Engineer: A tryptophan on a strand stands out at this site on the target, a retropepsin-like aspartic protease from Actinomycetes.

The target sequence is MTINYICSKHQFSAPPPSGSSGLTNRPWVEVTATVGSKSRRVYCLLDTGADDTMLDLGTATALGIIPAHLPRRVTVRFGGGSGAGSTFGLLPLTQLEFAGTVVHVDVLFGNVALPLLGRSAFLASSGLDIGFDQVQWKHT

The starting minibinder is MSPKEFLLSESERIISKYKRGEVDVQAFAMDLNELMGDFPLDDEVFRRAFDYLYDPRNDLAIVLAEGGSEEDQERAVERVFRALERMRRELRAA

Analyst: Every structure and outcome here is computed, not measured. Substitutions are always in the binder, and each round builds on the best design so far, the parent sequence.

Engineer: Round one puts arginine in place of Lys17, leucine in place of Asn33 and methionine in place of Leu41. Lys17 makes no steady contact, Asn33 grazes the target's Leu57 and Asn111 loop, and Leu41 rests on its Thr61. Should this bind worse?

Analyst: Yes, far worse, by prediction. No reliable pose emerges, so the cause is unclear.

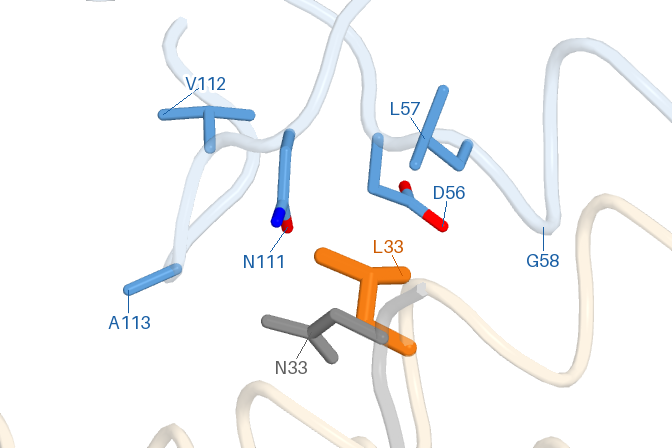
Leucine in place of Asn33, overlaid on the parent pose near the target's Leu57 and Asn111, with the old side chain gray, the new orange and target residues blue. These views use one predicted model apiece and draw its polar contacts as dashes; the text counts only contacts that most of the models share.

Engineer: Evaluate leucine in place of Ile62, lysine in place of Glu66 and asparagine in place of Arg79. Ile62 lies against the target's Phe12 and Trp28, Glu66 touches its Arg26 and hydrogen-bonds to Trp28, and Arg79 has no steady partner.

Analyst: Predicted affinity drops sharply, with no dependable pose. Lysine cannot accept Trp28's hydrogen bond, and Arg26 may repel it.

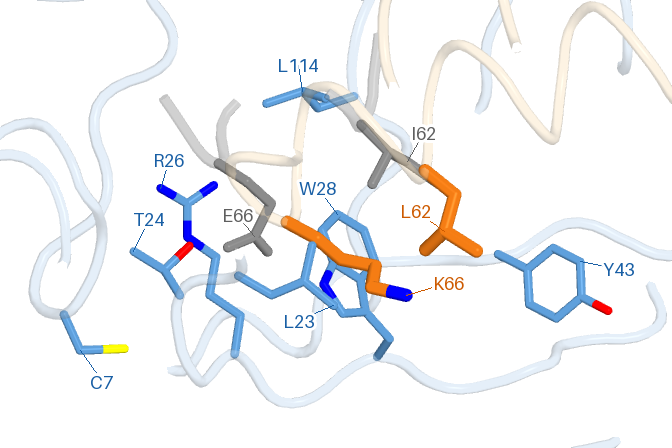
Lysine in place of Glu66 and leucine in place of Ile62, near the target's Arg26 and Trp28.

Engineer: Take leucine in place of Phe50, arginine in place of Tyr54 and serine in place of Asp72, which is out of contact. Phe50 covers the target's Gly58, Thr61 and Ala62; Tyr54 meets its Arg40 and Gly58 and hydrogen-bonds to Thr59. Does binding improve or worsen?

Analyst: It worsens greatly in the model, and the pose is uncertain. Removing both rings may cost packing against that target helix.

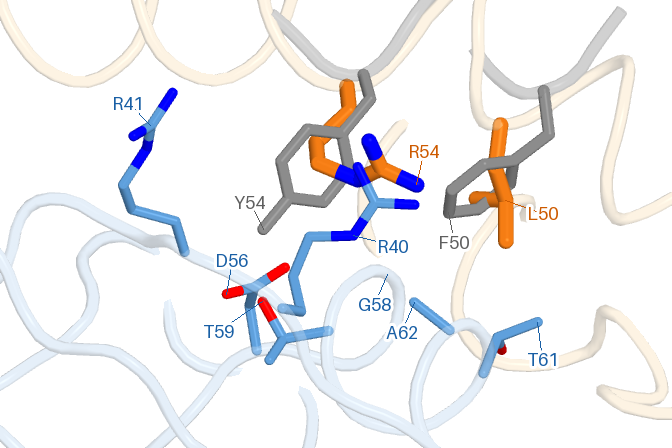
Arginine in place of Tyr54 and leucine in place of Phe50, overlaid on the parent pose near the target's Arg40 and Gly58.

Engineer: How do tyrosine in place of Glu34, valine in place of Tyr54 and tryptophan in place of Asp72 affect the favourability of binding? Glu34 hydrogen-bonds to the target's Asn111.

Analyst: Computed favourability goes far down, without a credible pose. Valine probably cannot replace Tyr54's reach or its bond to the target's Thr59.

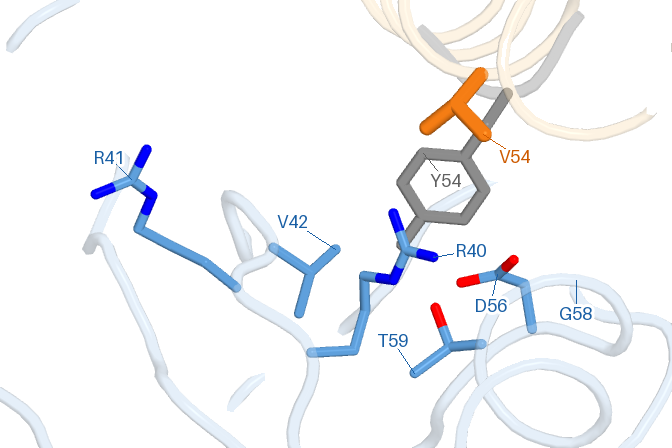
Valine in place of Tyr54, overlaid on the parent pose near the target's Arg40 and Thr59.

Engineer: How would binding shift with leucine in place of Met36, phenylalanine in place of Tyr54 and phenylalanine in place of Ile62? Met36 has a backbone hydrogen bond with the target's Thr61.

Analyst: It is expected to weaken greatly, and no pose is convincing. Tyr54's hydroxyl may matter, but the other substitutions cloud that inference.

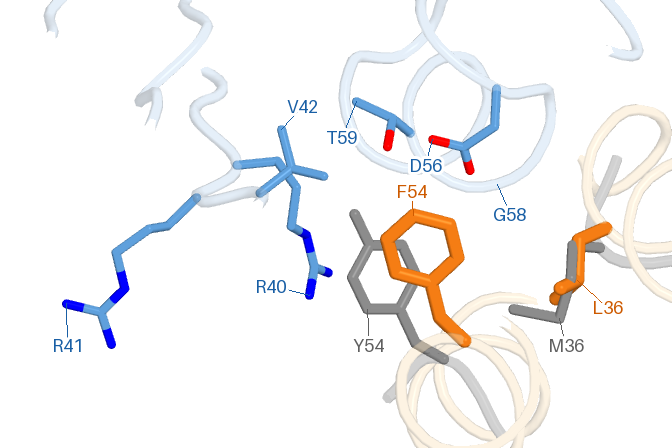
Phenylalanine in place of Tyr54 and leucine in place of Met36, overlaid on the parent pose with the target's Gly58 and Thr59.

Engineer: Consider aspartate in place of Asn33, glutamine in place of Met36 and methionine in place of Ile62, where the old residues meet the target's Leu57, Thr61 and Trp28 respectively. Should this bind worse?

Analyst: No, it is predicted to bind better, and becomes the parent sequence. Asp33 hydrogen-bonds to the target's Asn111 and the backbone of Leu57 and Gly58. Gln36 keeps the Thr61 bond and adds packing on Gly58, while Met62 lies against the target's Trp28 and Tyr43.

A carboxylate suits the exposed backbone amides at the start of a helix. That may outweigh the like charge of the target's nearby Asp56, which loses its salt bridge with binder Arg57. No substitution can take sole credit.

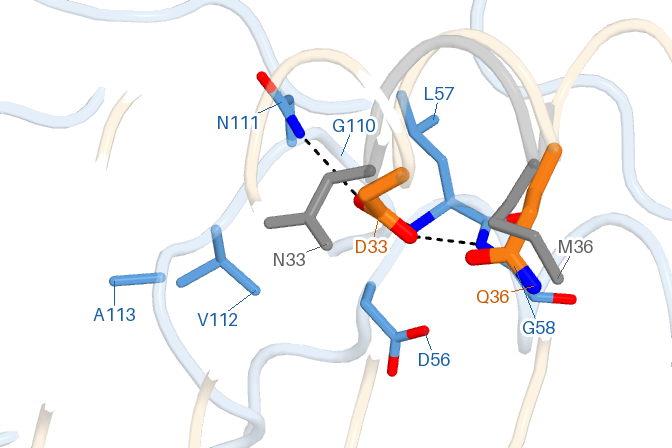
Aspartate in place of Asn33 and glutamine in place of Met36, near the target's Leu57, Gly58 and Asn111.

Engineer: Assess leucine in place of Gln36, glutamine in place of Gly37 and serine in place of Gly68. Gly37 skims the target's Leu57 and Thr61, and Gly68 its His10.

Analyst: Modelled affinity falls steeply, with no trustworthy pose. A side chain at binder position 37 may crowd the target helix.

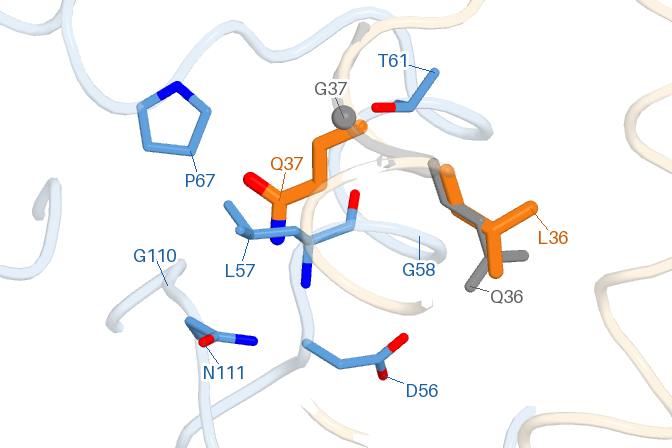
Glutamine in place of Gly37 and leucine in place of Gln36, overlaid on the parent pose near the target's Leu57 and Thr61.

Engineer: Do methionine in place of Leu41, against the target's Thr61, and proline in place of the noncontacting Arg79 help or hurt?

Analyst: They hurt badly in the prediction, leaving the pose unresolved. Proline lacks a backbone amide hydrogen and may disrupt the binder's fourth helix.

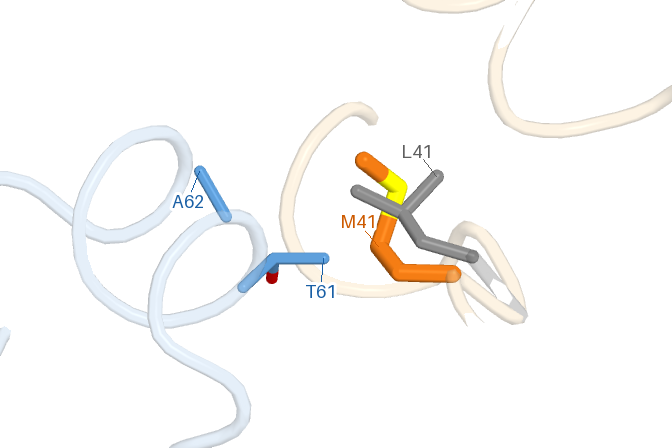
Methionine in place of Leu41, overlaid on the parent pose near the target's Thr61 and Ala62.

Engineer: What happens to favourability with leucine in place of Glu34, lysine in place of Leu41 and glutamate in place of Arg79? Glu34 now rests on the target's Leu57.

Analyst: It goes far down as computed, with no secure pose. Lysine may be a poor fit near the target's positive Lys38.

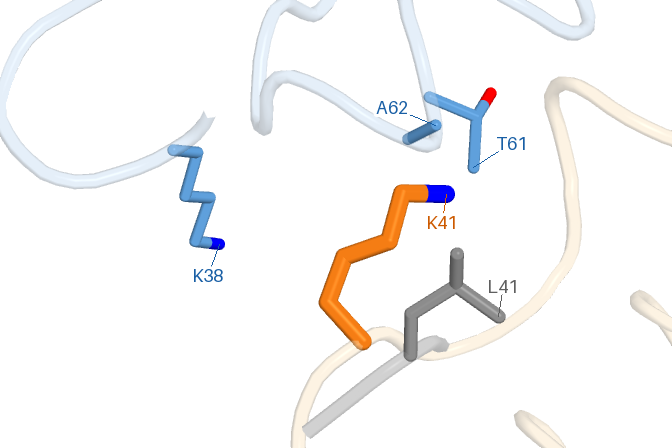
Lysine in place of Leu41, overlaid on the parent pose near the target's Lys38 and Thr61.

Engineer: How would binding shift with threonine in place of Val23, serine in place of Ala29 and asparagine in place of Asp31? None steadily touches the target.

Analyst: It is predicted to strengthen, so this becomes the parent sequence. The new residues make no steady contact either, but the pose moves and binder Arg57 regains its salt bridge with the target's Asp56. The effect seems indirect.

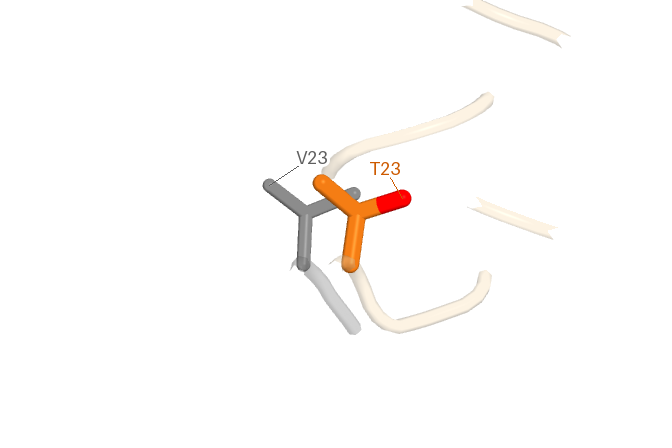
Threonine in place of Val23, with no target residue close enough to draw.

Engineer: Should threonine in place of Glu34 and phenylalanine in place of Ala61 bind worse? Glu34 contacts the target's Leu57 and Asn111, and Ala61 brushes its Ala113.

Analyst: Yes, much worse in the model, with no reliable pose. A ring may not fit against that target loop.

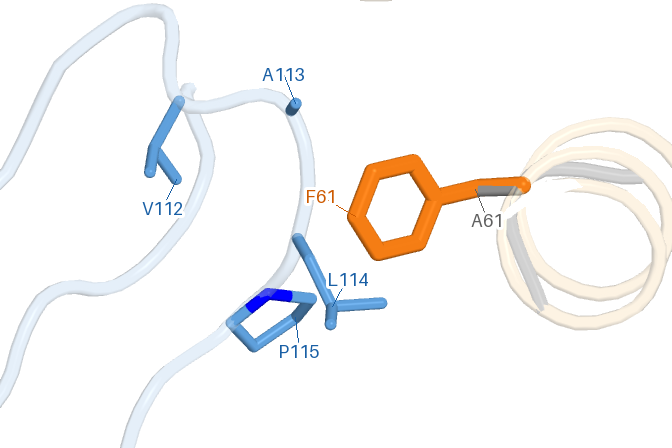
Phenylalanine in place of Ala61, overlaid on the parent pose near the target's Ala113 and Leu114.

Engineer: Evaluate tyrosine in place of Met30, serine in place of Asp33 and asparagine in place of Glu66. Met30 lies along the target's Asn111, Val112 and Ala113, Asp33 caps its helix, and Glu66 meets its Thr24 and Trp28.

Analyst: Predicted affinity decreases greatly, and the pose is doubtful. Shorter, neutral side chains may fail to hold the hydrogen bonds of Asp33 and Glu66.

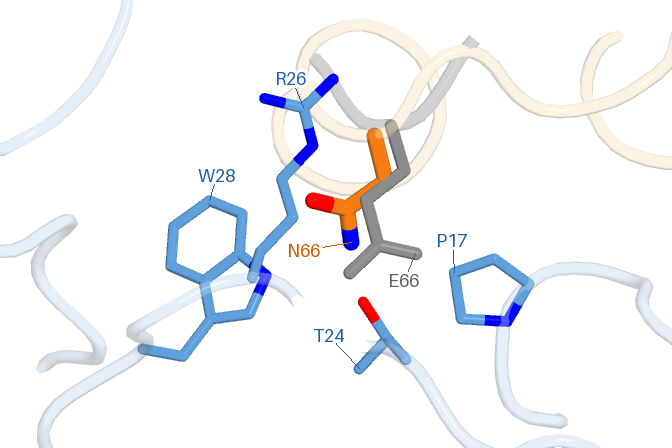
Asparagine in place of Glu66, overlaid on the parent pose near the target's Thr24 and Trp28.

Engineer: Do glutamate in place of Met30, glutamine in place of Asp33 and aspartate in place of Glu34 improve or worsen binding? All the old residues touch the target's Asn111.

Analyst: They are expected to worsen it greatly, and no pose is dependable. Glutamine may be too long for the cap, and glutamate too polar for the target's Val112 and Ala113.

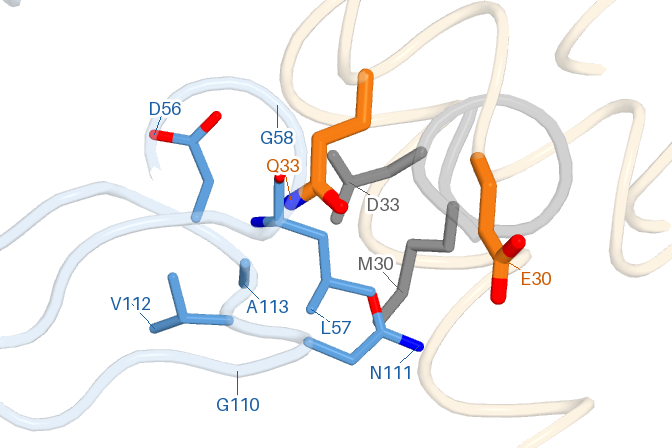
Glutamine in place of Asp33 and glutamate in place of Met30, near the target's Leu57 and Asn111.

Engineer: How does favourability respond to methionine in place of Leu41 and glutamate in place of Arg47? Leu41 rests on the target's Thr61, and Arg47 sits near its Lys38.

Analyst: Computed favourability goes far up, making this the parent sequence. Met41 keeps the Thr61 contact, Glu47 has no steady partner, and binder Met62 adds the target's Pro17. Relief of the repulsion between Arg47 and Lys38 is a plausible cause, though untested alone. Met41's earlier losses may have come from the accompanying substitutions.

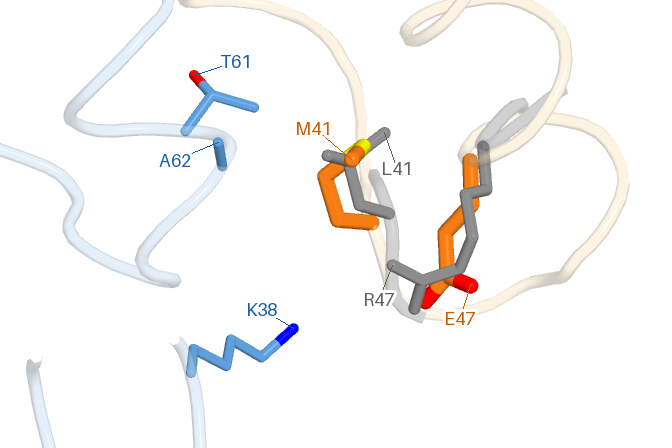
Methionine in place of Leu41 and glutamate in place of Arg47, near the target's Lys38 and Thr61.

Engineer: How would binding shift with isoleucine in place of Glu34, glutamate in place of Phe50 and isoleucine in place of Met62? Glu34 touches the target's Asn111, Phe50 its helix, and Met62 its Pro17, Trp28 and Tyr43.

Analyst: It would weaken greatly, by prediction, with no credible pose. Burying a charge where Phe50 sat is probably costly.

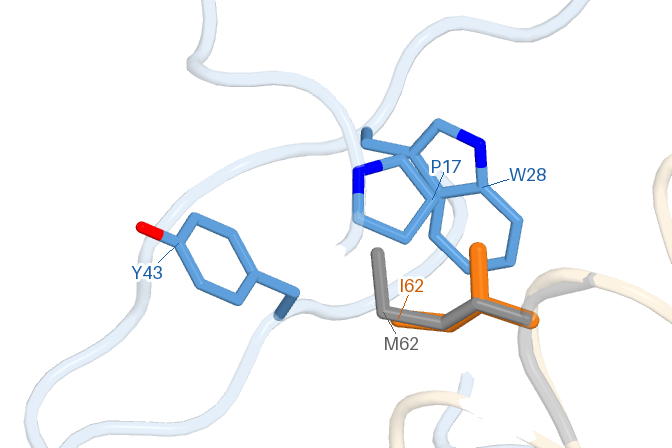
Isoleucine in place of Met62, overlaid on the parent pose near the target's Pro17, Trp28 and Tyr43.

Engineer: Should leucine in place of Phe50, leucine in place of Met62 and serine in place of Glu66 bind worse? Glu66 now hydrogen-bonds to the target's Thr24, Trp28 and Asn25 backbone.

Analyst: Yes, far worse as modelled, and the pose moves. Leu50 keeps only the target's Thr61, Leu62 only its Trp28, and Ser66 merely grazes its Arg26. These side chains appear too short to span their sites.

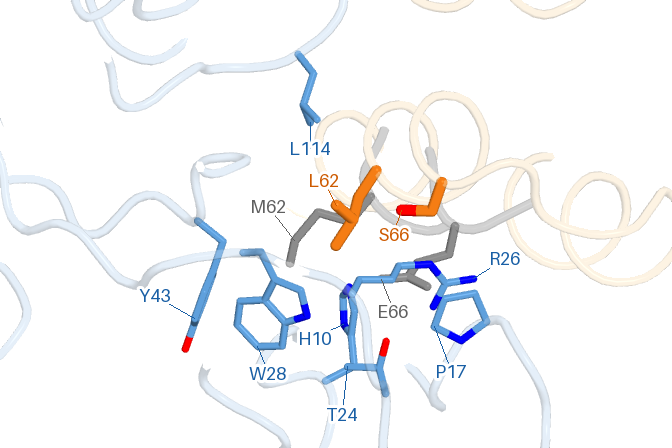
Serine in place of Glu66 and leucine in place of Met62, near the target's Arg26 and Trp28.

Engineer: Assess arginine in place of Phe39, which brushes the target's Thr61, and tyrosine in place of Phe50, which packs against it.

Analyst: Predicted affinity drops steeply, and the pose is uncertain. The added hydroxyl may not fit, or losing Phe39 may unsettle the binder.

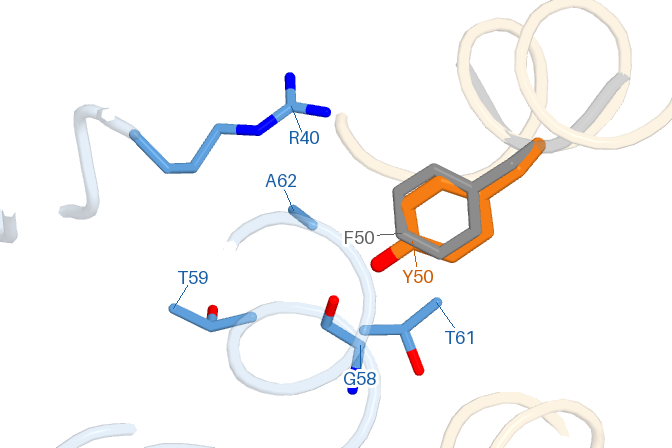
Tyrosine in place of Phe50, overlaid on the parent pose near the target's Gly58, Thr61 and Ala62.

Engineer: Do leucine in place of Phe39 and aspartate in place of the noncontacting Glu47 improve or worsen binding?

Analyst: They worsen it greatly in the model. Neither new residue steadily touches the target. Binder Phe50 loses the target's Thr61, although binder Met41 gains contacts and Asp42 pairs with the target's Lys38. Phe39 may help position Phe50.

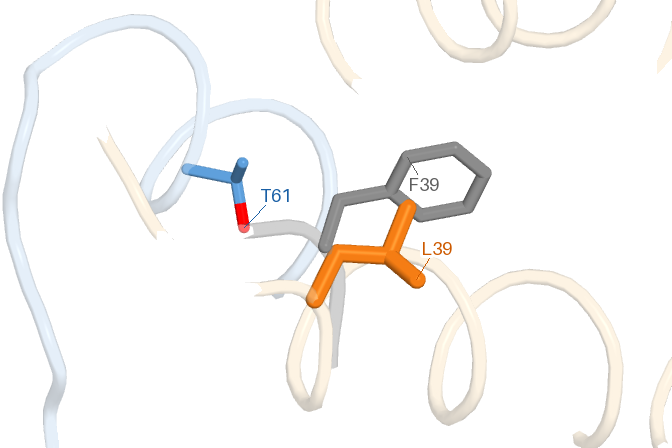
Leucine in place of Phe39, near the target's Thr61.

Engineer: How is favourability affected by tyrosine in place of Met41, asparagine in place of Phe50 and tyrosine in place of Met62? Met41 and Phe50 share the target's Thr61, and Met62 meets its Trp28.

Analyst: It goes far down, by prediction. Tyr41 moves to the target's Ile66, Asn50 hydrogen-bonds to its Gly58 backbone but loses Ala62, and Tyr62 keeps methionine's partners while bonding to the Tyr43 backbone. Binder Glu47 also pairs with the target's Lys38. These polar gains apparently cannot repay the lost packing.

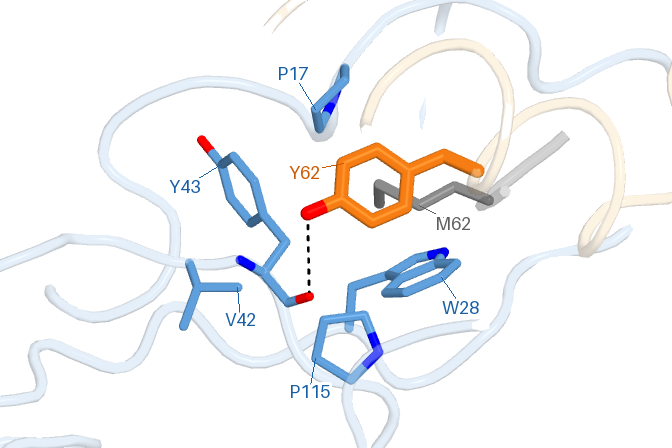
Tyrosine in place of Met62, near the target's Pro17, Trp28 and Tyr43.

Engineer: Which design is best overall?

Analyst: The one carrying Thr23, Ser29, Asn31, Asp33, Gln36, Met41, Glu47 and Met62. It is predicted to bind far better than the start, with a confident interface.

Its sequence is MSPKEFLLSESERIISKYKRGETDVQAFSMNLDELQGDFPMDDEVFERAFDYLYDPRNDLAMVLAEGGSEEDQERAVERVFRALERMRRELRAA

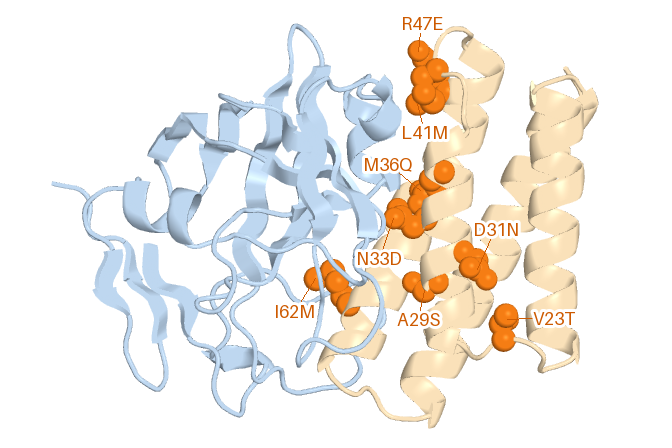
The final complex, with the target pale blue, the binder pale orange and side chains that differ from the start as orange spheres.

Engineer: What does this target want from a binder?

Analyst: Along the target helix from Leu57 to Ala62, the predictions favor an aspartate cap at binder position 33, aromatic packing from Phe50 and Tyr54, and contacts from Gln36 and Met41. Around the target's Trp28, they favor a long, flexible hydrophobe at binder position 62 and a hydrogen-bonding glutamate at 66. Binder Met30 covers the target's Asn111 loop, while binder Asp51 and Arg57 pair with its Arg40 and Asp56.

They disfavor positive charge near the target's Lys38, bulk at binder positions 37 and 61, proline within a helix, and replacing binder Phe39, Phe50 or Tyr54. Because substitutions always come in groups, each preference remains an inference.